The target was uracil phosphoribosyltransferase from Candidatus Uhrbacteria.

Target sequence: MSITVSQHPIVRTALTHLRDKKTTPEVFRRELHRLSQVLAVDATQHLVIDGYSVQTPLAKAPGFELSGQQALIPIMRAGSGMLAAFLGFLPNAYVWHMTMSRNEETLEPEFHGSKVPAKIAPNIDTCFILDPMLATGGSACLAIDYVKKAGAERIVFVGVLGAPEGAARLQNAHPDVPIIIGAMDERLNEHGYIMPGLGDAGDRLFPTT

Starting antibody Fv, numbered sequentially along each chain: VH: QVQLQESGPGLVKPSETLSLTCTVSGFSISSYHIHWVRQAPGKGLEWLGVIYSSGLTFYNTPFTSRLTISVDTSKNQFSLKLSSVTAADTAVYYCAREDGLAFDHWGQGTLVTVSS VL: EIVLTQSPDFQSVTPKEKVTITCRASQSVYAIAHWYQQKPDQSPKLLIKHASTLESGIPSRFSGSGSGTDFTLTINSLEAEDAATYYCQQAFKLLPTFGQGTKLEIK

Co-folded model of the target and the binder:
């Protein structure tokens, strides 16, 4: 599996608003949601469907239903900004928040907890990991390792921006996991931020200063 | 003082298994990925596979059925086994440490000749 | 598989001159490309990582540039010790691949 970088006009135009330093938190939230809806369409193409027969008012026709259930795994805080868009497509999905922070000296993630069960039930067909920022790739790799250890069969990663360093790390460590992002930026800076990026997605979504 | 040192037999008969060891020092093996690369005489570099710090392995496509990479953490040793060798497997074999997607330290290499 | 093509395959150069070696990838690898030097009977040695970052302990006469598909290694004032084979590498997509090599010799 490879990295999919969206070329959708809505993704490209919404992302421009997310990049703009003048964009308010309210607009940032709305544009992230709008962008995430398009990415959800791309990501949900990985879902598995089962056939059945459906009766129309005139005839029997072939029909389809989703195989099993799905889980949404936002990496907090910023991942929560994508969640509502995915729930719009998958209203019965489980939501298993995962909390990490970055060690600012090593740039490696530190796990703080999750609602992912220790053992994922076999009827959970697909898990979507949501994180707007695929920077160093450390958080994404840690999240996927955790979810695989819990027994997930199919995992899809969805982000807004990626850096080549983080995308390469994730793709190399987990080649079986499709990666869907809104754009691939130029590089990371020395502090592990995506350049040109959009700043800190968590702070822009949920200002604390 | 990061060091990697390959060792193993210099001669292997066709159809047998090539077995190599990479002994490392000066870094924590739990923090780095180890790659194996080979170079046939007079030829370029060919990537064989990697073992991640997690223990997960990935192999170059032509080798998936013949190659095994493993680690013994108590000995600071990585192992490479290549089964069913032919003369085409004659090469210098390197182990290399990955840091940030680049191979920043390499072993000295060990020549393995496949010959009757 | 991402194929890396180096140019030239071989170059005979005069000390103190500027040398340029190129590497073209069959598809974008962004800036996730590295350069290695290999002297006869030695293992490869990392020179440049991520297209342009000089590895610690490497002389400043070496530099790298490029992104996407086109990469360049430059030696600004060649010294006799720089006679070696040079390889580019991409590490953006598994499996990592190397260029075919460029051999530099001193005239």
């Amino acid at each position: 599996m490879s990295i999919t970088v969206s070329q959708h006009p809505i993704v490209r135009t919404a992302l421009t608003h997310l990049r703009d330093k003048k964009t308010t938190p309210e607009v940032f939230r709305r544009e992230l949601h709008r962008l995430s809806q398009v990415l959800a369409v791309d990501a949900t193409q990985h879902l598995v469907i089962d056939g059945y027969s459906v009766q129309t008012p005139l005839a029997k026709a072939p029909g389809f239903e989703l195989s099993g259930q799905q889980a949404l795994i936002p990496i907090m805080r910023a991942g929560s900004g994508m969640l509502a868009a995915f729930l719009g497509f998958l209203p019965n999905a489980y939501v298993w928040h995962m909390t990490m922070s970055r060690n600012e000296e090593t740039l490696e993630p530190e796990f703080h907890g999750s609602k992912v069960p220790a053992k994922i039930a076999p009827n959970i067909d697909t898990c979507f990991i949501l994180d707007p920022m695929l920077a160093t790739g450390g958080s994404a790799c840690l999240a996927i390792d955790y979810v695989k250890k819990a027994g997930a069969e199919r995992i899809v990663f969805v982000g807004v921006l990626g850096a080549p360093e983080g995308a390469a790390r994730l793709q190399n460590a987990h080649p079986d996991v499709p990666i869907i992002i809104g754009a691939m930026d130029e590089r990371l800076n020395e502090h592990g931020y995506i350049m040109p990026g959009l700043g800190d997605a968590g702070d822009r979504l949920f200002p604390t200063t | 003082q990061v060091q990697l040192q390959e060792s193993g037999p210099g001669l292997v008969k066709p159809s047998e298994t090539l077995s190599l060891t990479c002994t490392v020092s000066g870094f924590s093996i739990s923090s780095y990925h180890i790659h194996w690369v080979r170079q046939a005489p007079g030829k370029g570099l060919e990537w064989l596979g990697v073992i991640y710090s997690s223990g997960l392995t990935f192999y170059n496509t032509p080798f998936t059925s013949r190659l095994t990479i493993s680690v013994d953490t108590s000995k600071n040793q990585f192992s490479l086994k290549l089964s069913s060798v032919t003369a085409a497997d004659t090469a210098v074999y390197y182990c290399a440490r990955e840091d940030g997607l680049a191979f920043d330290h390499w072993g000295q290499g060990t020549l393995v000749t496949v010959s009757s | 598989e991402i194929v890396l093509t180096q140019s030239p395959d071989f170059q005979s150069v005069t000390p103190k001159e500027k040398v340029t070696i190129t590497c073209r990838a069959s598809q974008s690898v962004y800036a996730i490309a590295h350069w290695y030097q290999q002297k006869p009977d030695q293992s490869p040695k990392l020179l440049i990582k991520h297209a342009s970052t000089l590895e610690s302990g490497i002389p400043s006469r070496f530099s790298g540039s490029g992104s996407g598909t086109d990469f360049t290694l430059t030696i600004n004032s060649l010294e006799a010790e720089d006679a070696a084979t040079y390889y580019c590498q991409q590490a953006f997509k598994l499996l990592p691949t190397f260029g075919q090599g460029t051999k530099l010799e001193i005239k």

Every structure and every judgment of binding here came from computation, not experiment.

## Design 1: Four hydrophobic positions

Heavy-chain L101I with light-chain Y30W/I32V/L94Q ranked lower than the parent, the starting Fv. In the parent, light-chain Y30 and I32 shared target P164, and L94 both touched target N172 and bonded to it through its own backbone. Heavy-chain L101 lay against target E165, A168 and R169. The variant could not be placed reliably, and no single edit could be blamed.

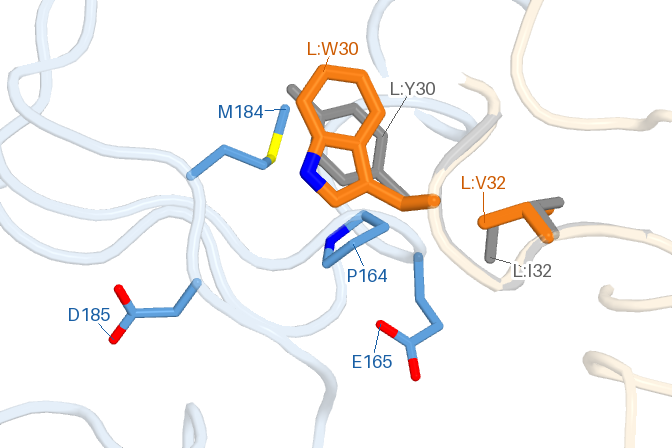
Light-chain Y30W/I32V on the parent's pose near target P164, E165 and M184, with old side chains gray, new ones orange and target residues blue. Only one of the repeated predictions is pictured each time, with dashes for its possible hydrogen bonds; some don't hold up in repeat predictions, and the text doesn't count them.

## Design 2: Basic side chains

Heavy-chain Y52K with light-chain Y30F/K93R/L94R was less likely to bind, by the model. Heavy-chain Y52 had hydrogen-bonded to the backbone of target N172, a residue that light-chain L94 also touched. Putting two positive charges beside this neutral site may have been unfavorable, but there was no dependable structure to show it.

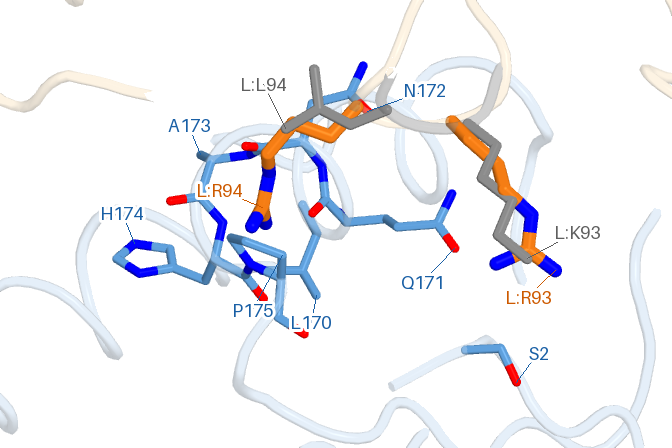
Light-chain K93R/L94R on the parent's pose near target Q171, N172 and P175.

## Design 3: Light-chain position 31

Light-chain A31R was predicted to stabilize the complex greatly. Alanine had made no steady contact, whereas arginine reached target P164 and R187 and formed a salt bridge with target E165. Its long stem and charged tip probably suited this pairing of a nonpolar proline with an acidic neighbor. This design became the parent.

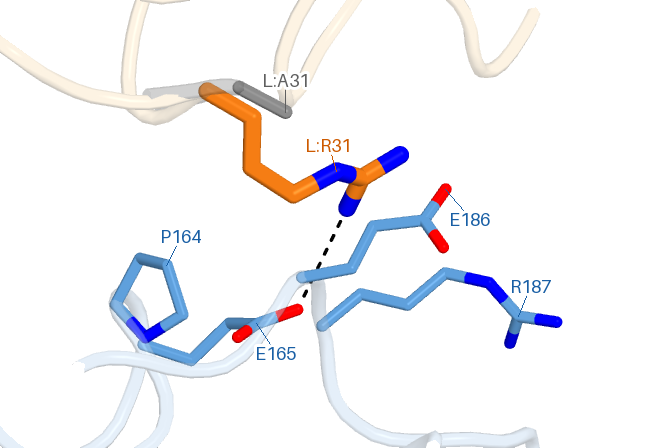
Light-chain A31R with target P164, E165, E186 and R187.

## Design 4: Edits across three loops

Combining heavy-chain F58M/L101E with light-chain F92H/K93Q gave a design that ranked far lower. In the parent, heavy-chain F58 covered target P175, heavy-chain L101 met target A168, and light-chain F92 rested among target I3, A168 and M184. Glutamate and histidine plausibly matched these nonpolar surfaces poorly, although the new pose was uncertain and the edits' effects could not be separated.

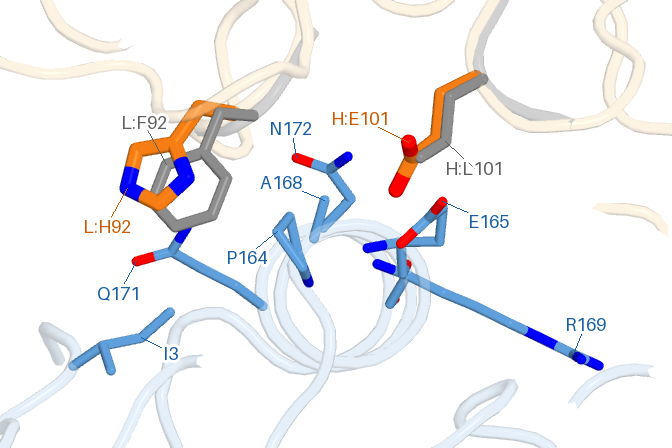
Light-chain F92H and heavy-chain L101E on the parent's pose near target I3, E165 and A168.

## Design 5: Light-chain position 93

Light-chain K93P was predicted to destabilize the complex. Lysine had lain along target Q171, which proline only grazed. As the antibody shifted, heavy-chain H33 took over from Y52 in bonding to the target N172 backbone, and light-chain R31 left target P164. Proline's short reach or restricted backbone may have caused the rearrangement.

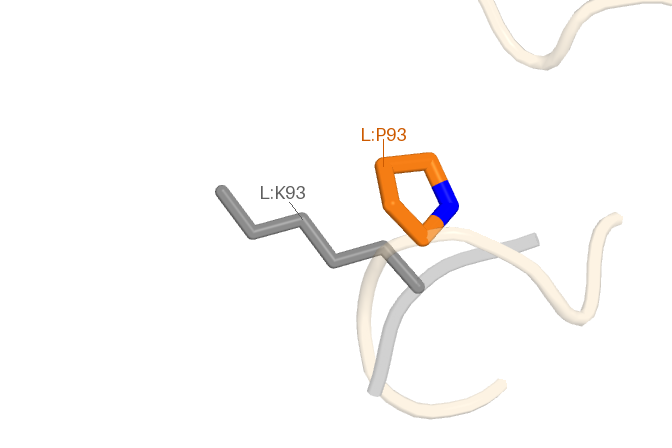
Light-chain K93P, with the parent superimposed on the new pose.

## Design 6: Light-chain position 32

With light-chain I32R, the antibody was far less likely to bind, by the model. Isoleucine had fitted against target P164, E165 and A168, and arginine yielded no trustworthy pose. Unlike its neighbor at position 31, this arginine replaced a side chain that was already packed against the target. It probably lacked room, despite the nearby negative charge.

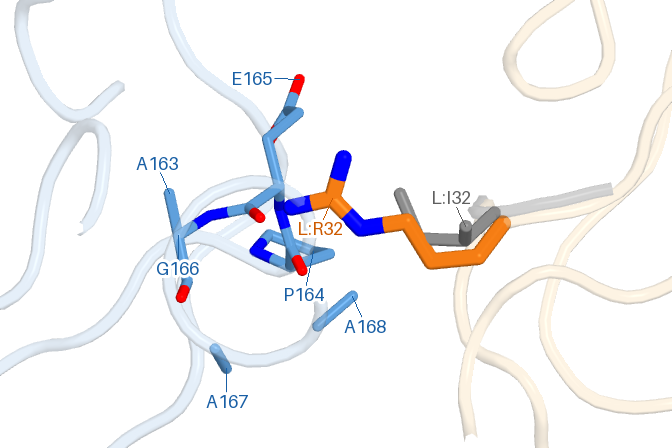
Light-chain I32R on the parent's pose near target P164, E165 and A168.

## Design 7: Heavy-chain position 52

Heavy-chain Y52A ranked higher and was carried forward. Alanine gave up tyrosine's hydrogen bond and scarcely reached target N172 and A173. The antibody settled differently, bringing heavy-chain H33 against those two residues and heavy-chain L56 against target P175. Removing the ring may have let these neighbors approach. However, light-chain R31, I32 and A91 each lost an interaction, so the contacts only partly explained the gain.

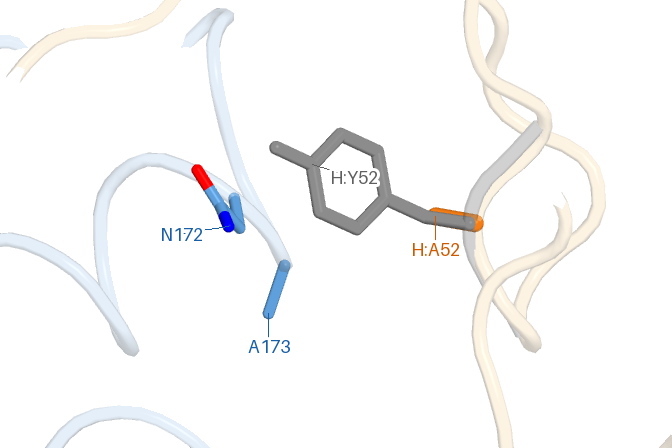
Heavy-chain Y52A beside target N172 and A173, with the parent superimposed on the new pose.

## Design 8: Light-chain position 91

Light-chain A91S ranked lower than the new parent. Both alanine and serine merely brushed target A168, so the contacts offered no explanation. One possibility was that the added hydroxyl lacked a good hydrogen-bonding partner.

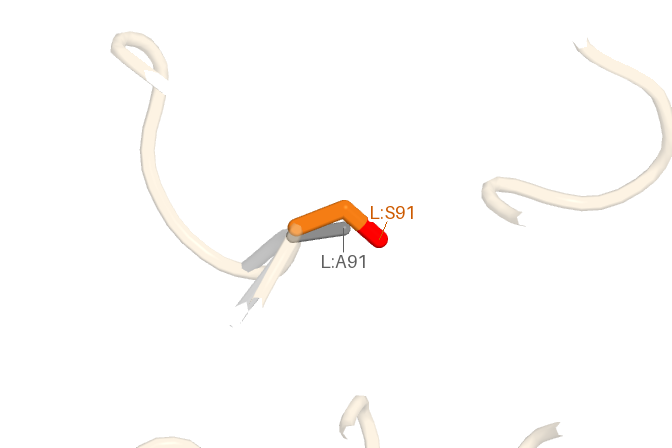
The site of light-chain A91S in close-up.

## Design 9: Light-chain position 94

Light-chain L94S was predicted to destabilize the complex severely. Leucine had nestled against target Q171 and P175 while its backbone bonded to Q171. With serine, no reliable arrangement emerged. Serine offered the same backbone groups, which suggested that leucine's nonpolar bulk helped hold the loop against the target.

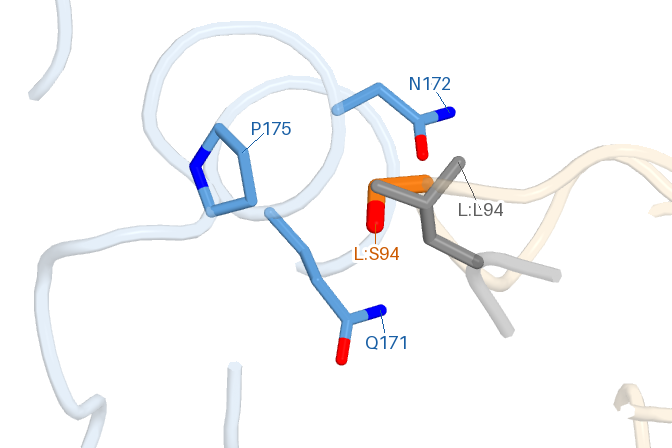
Light-chain L94S with target Q171, N172 and P175.

## Design 10: Hydroxyl and amide groups

Heavy-chain F58Y with light-chain Y30N/K93T/L94T ranked far lower. The edits removed the light-chain ring covering target P164 and M184, and altered heavy-chain F58 and light-chain L94, both partners of target P175. The pose was unresolved. Lost nonpolar packing would fit the result for light-chain L94S, but any of the four edits could have contributed.

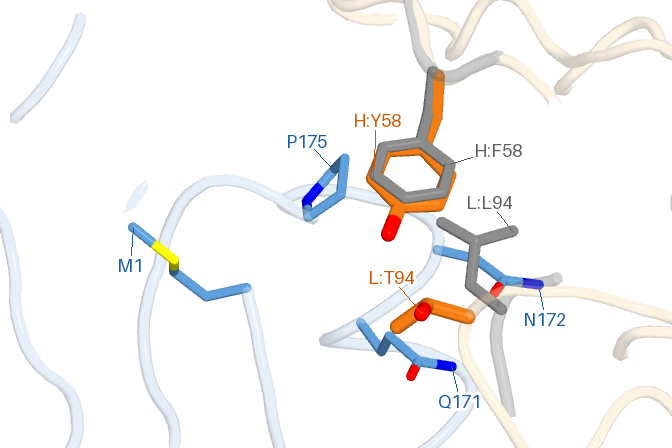
Light-chain L94T and heavy-chain F58Y on the parent's pose near target Q171, N172 and P175.

## Design 11: Heavy-chain position 58

By the model, heavy-chain F58G made the antibody much less likely to bind. Phenylalanine had rested on target P175, a common pairing of aromatic and proline rings, while glycine made no lasting contact. The pose moved, and heavy-chain H33 and L56 also lost their packing, although light-chain F92 gained target I3. The ring therefore appeared to anchor this side of the interface.

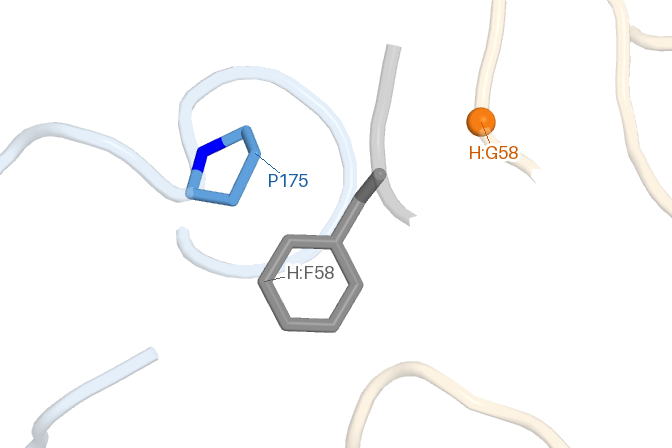
Heavy-chain F58G beside target P175.

## Design 12: Redistributing aromatic rings

Heavy-chain E98T/L101Y with light-chain I32F/F92N was predicted to destabilize the complex strongly. Heavy-chain E98 had hydrogen-bonded to target N172, and light-chain F92 had covered target P164 and M184. Both were shortened, while large rings replaced aliphatic side chains facing the target helix at P164, E165 and A168. Without a credible pose, gaps and crowding remained only possible causes.

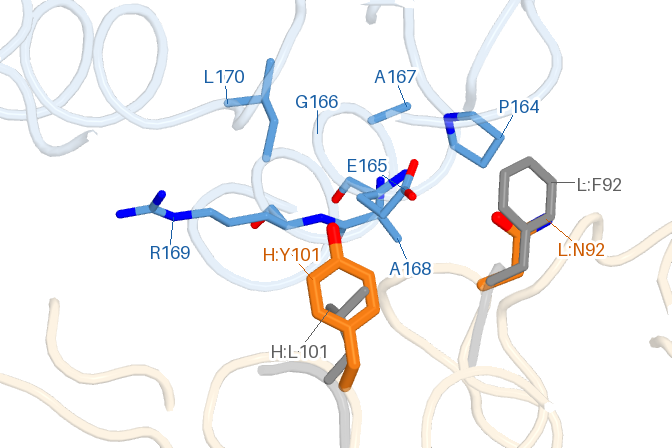
Heavy-chain L101Y and light-chain F92N on the parent's pose near target P164, E165 and A168.

## Design 13: The interface edges

Heavy-chain S54I/L56Q with light-chain Y30F/K93R ranked far lower. In a shifted pose, heavy-chain I54 reached target D145 and K149, and heavy-chain Q56 bonded to target K148 where leucine had met target P175. Light-chain F30 kept tyrosine's partners, and R93 bonded to target Q171. Meanwhile, heavy-chain E98 and light-chain L94 lost their hydrogen bonds to target N172 and Q171, respectively. The new contacts apparently did not repay what was displaced.

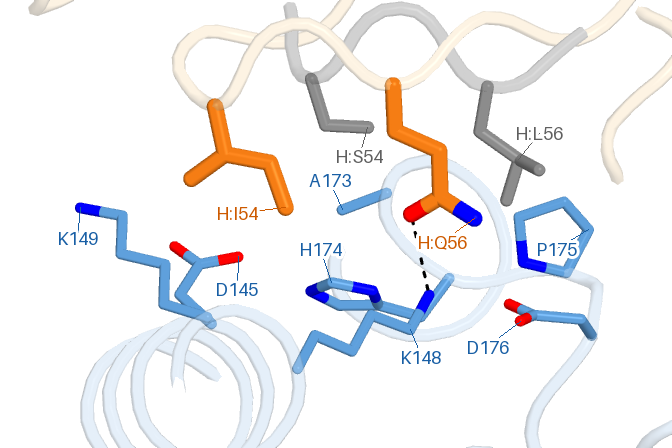
Heavy-chain S54I/L56Q with target D145, K148, K149 and P175.

## Design 14: Around heavy-chain position 52

Heavy-chain H33N/A52Y/L56V with light-chain A33L was more likely to bind, by the model, and became the parent. The restored heavy-chain Y52 bonded to the target N172 backbone and touched target A173, while the other three new residues made no steady target contact. Light-chain R31, I32 and A91 recovered the interactions lost in design 7, although heavy-chain E98 lost its hydrogen bond. Tyrosine may have fitted better beside smaller heavy-chain neighbors, which would reconcile this result with the earlier gain from removing it, but no edit was isolated.

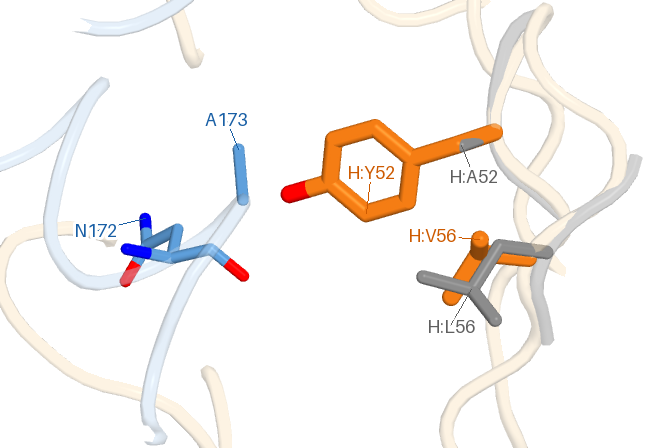
Heavy-chain A52Y/L56V near target N172 and A173, with the parent superimposed on the new pose.

## Design 15: Heavy-chain position 101

Heavy-chain L101T ranked far lower. Leucine had touched target A168, whereas the shorter, more polar threonine found no consistent partner. The antibody shifted, and light-chain R31 lost target P164. Reaching the target alanine's small methyl group probably required leucine's longer nonpolar side chain.

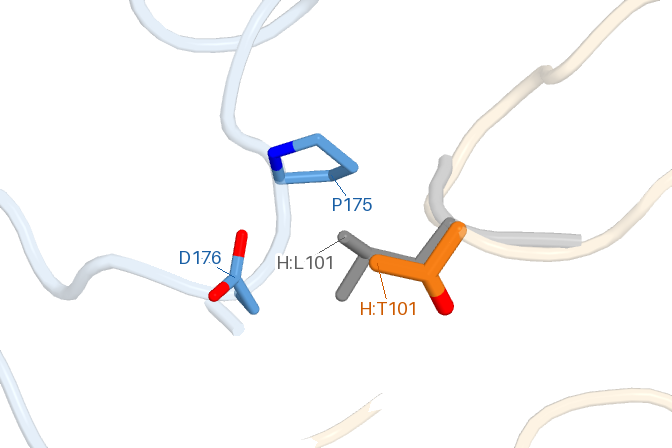
Heavy-chain L101T with target P175 and D176, the parent superimposed on the new pose.

## What the predictions favored

Design 14 was the best overall, ranking far higher than the start with a confidently modelled interface. It carried heavy-chain H33N/L56V and light-chain A31R/A33L.

Final sequence: VH: QVQLQESGPGLVKPSETLSLTCTVSGFSISSYNIHWVRQAPGKGLEWLGVIYSSGVTFYNTPFTSRLTISVDTSKNQFSLKLSSVTAADTAVYYCAREDGLAFDHWGQGTLVTVSS VL: EIVLTQSPDFQSVTPKEKVTITCRASQSVYRILHWYQQKPDQSPKLLIKHASTLESGIPSRFSGSGSGTDFTLTINSLEAEDAATYYCQQAFKLLPTFGQGTKLEIK

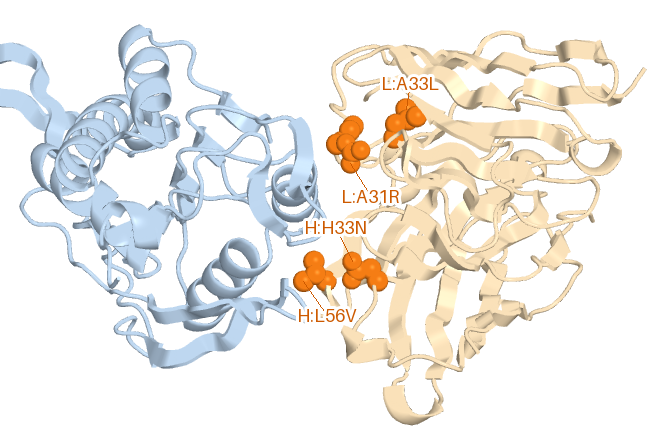
The final complex, with the target pale blue, the antibody pale orange and side chains that differ from the start as orange spheres.

The predictions favored nonpolar packing on and around the target helix from P164 to A173, supported by a salt bridge from light-chain R31 to target E165. Single edits supported that arginine, an aromatic ring at heavy-chain 58 for target P175, and aliphatic side chains at heavy-chain L101 and light-chain I32 and L94. Light-chain Y30 and F92 covered target M184, though they were only edited in groups. Target Q171 and N172 were held by hydrogen bonds involving the light-chain backbone at 91, 92 and 94. Heavy-chain Y52 added another to the N172 backbone, but its value seemed to depend on its neighbors.

The predictions disfavored small or polar replacements at the nonpolar anchors, as well as arginine at light-chain 32, serine at light-chain 91 and proline at light-chain 93. Added charge helped where it could reach an opposite charge without displacing a side chain already packed against the target.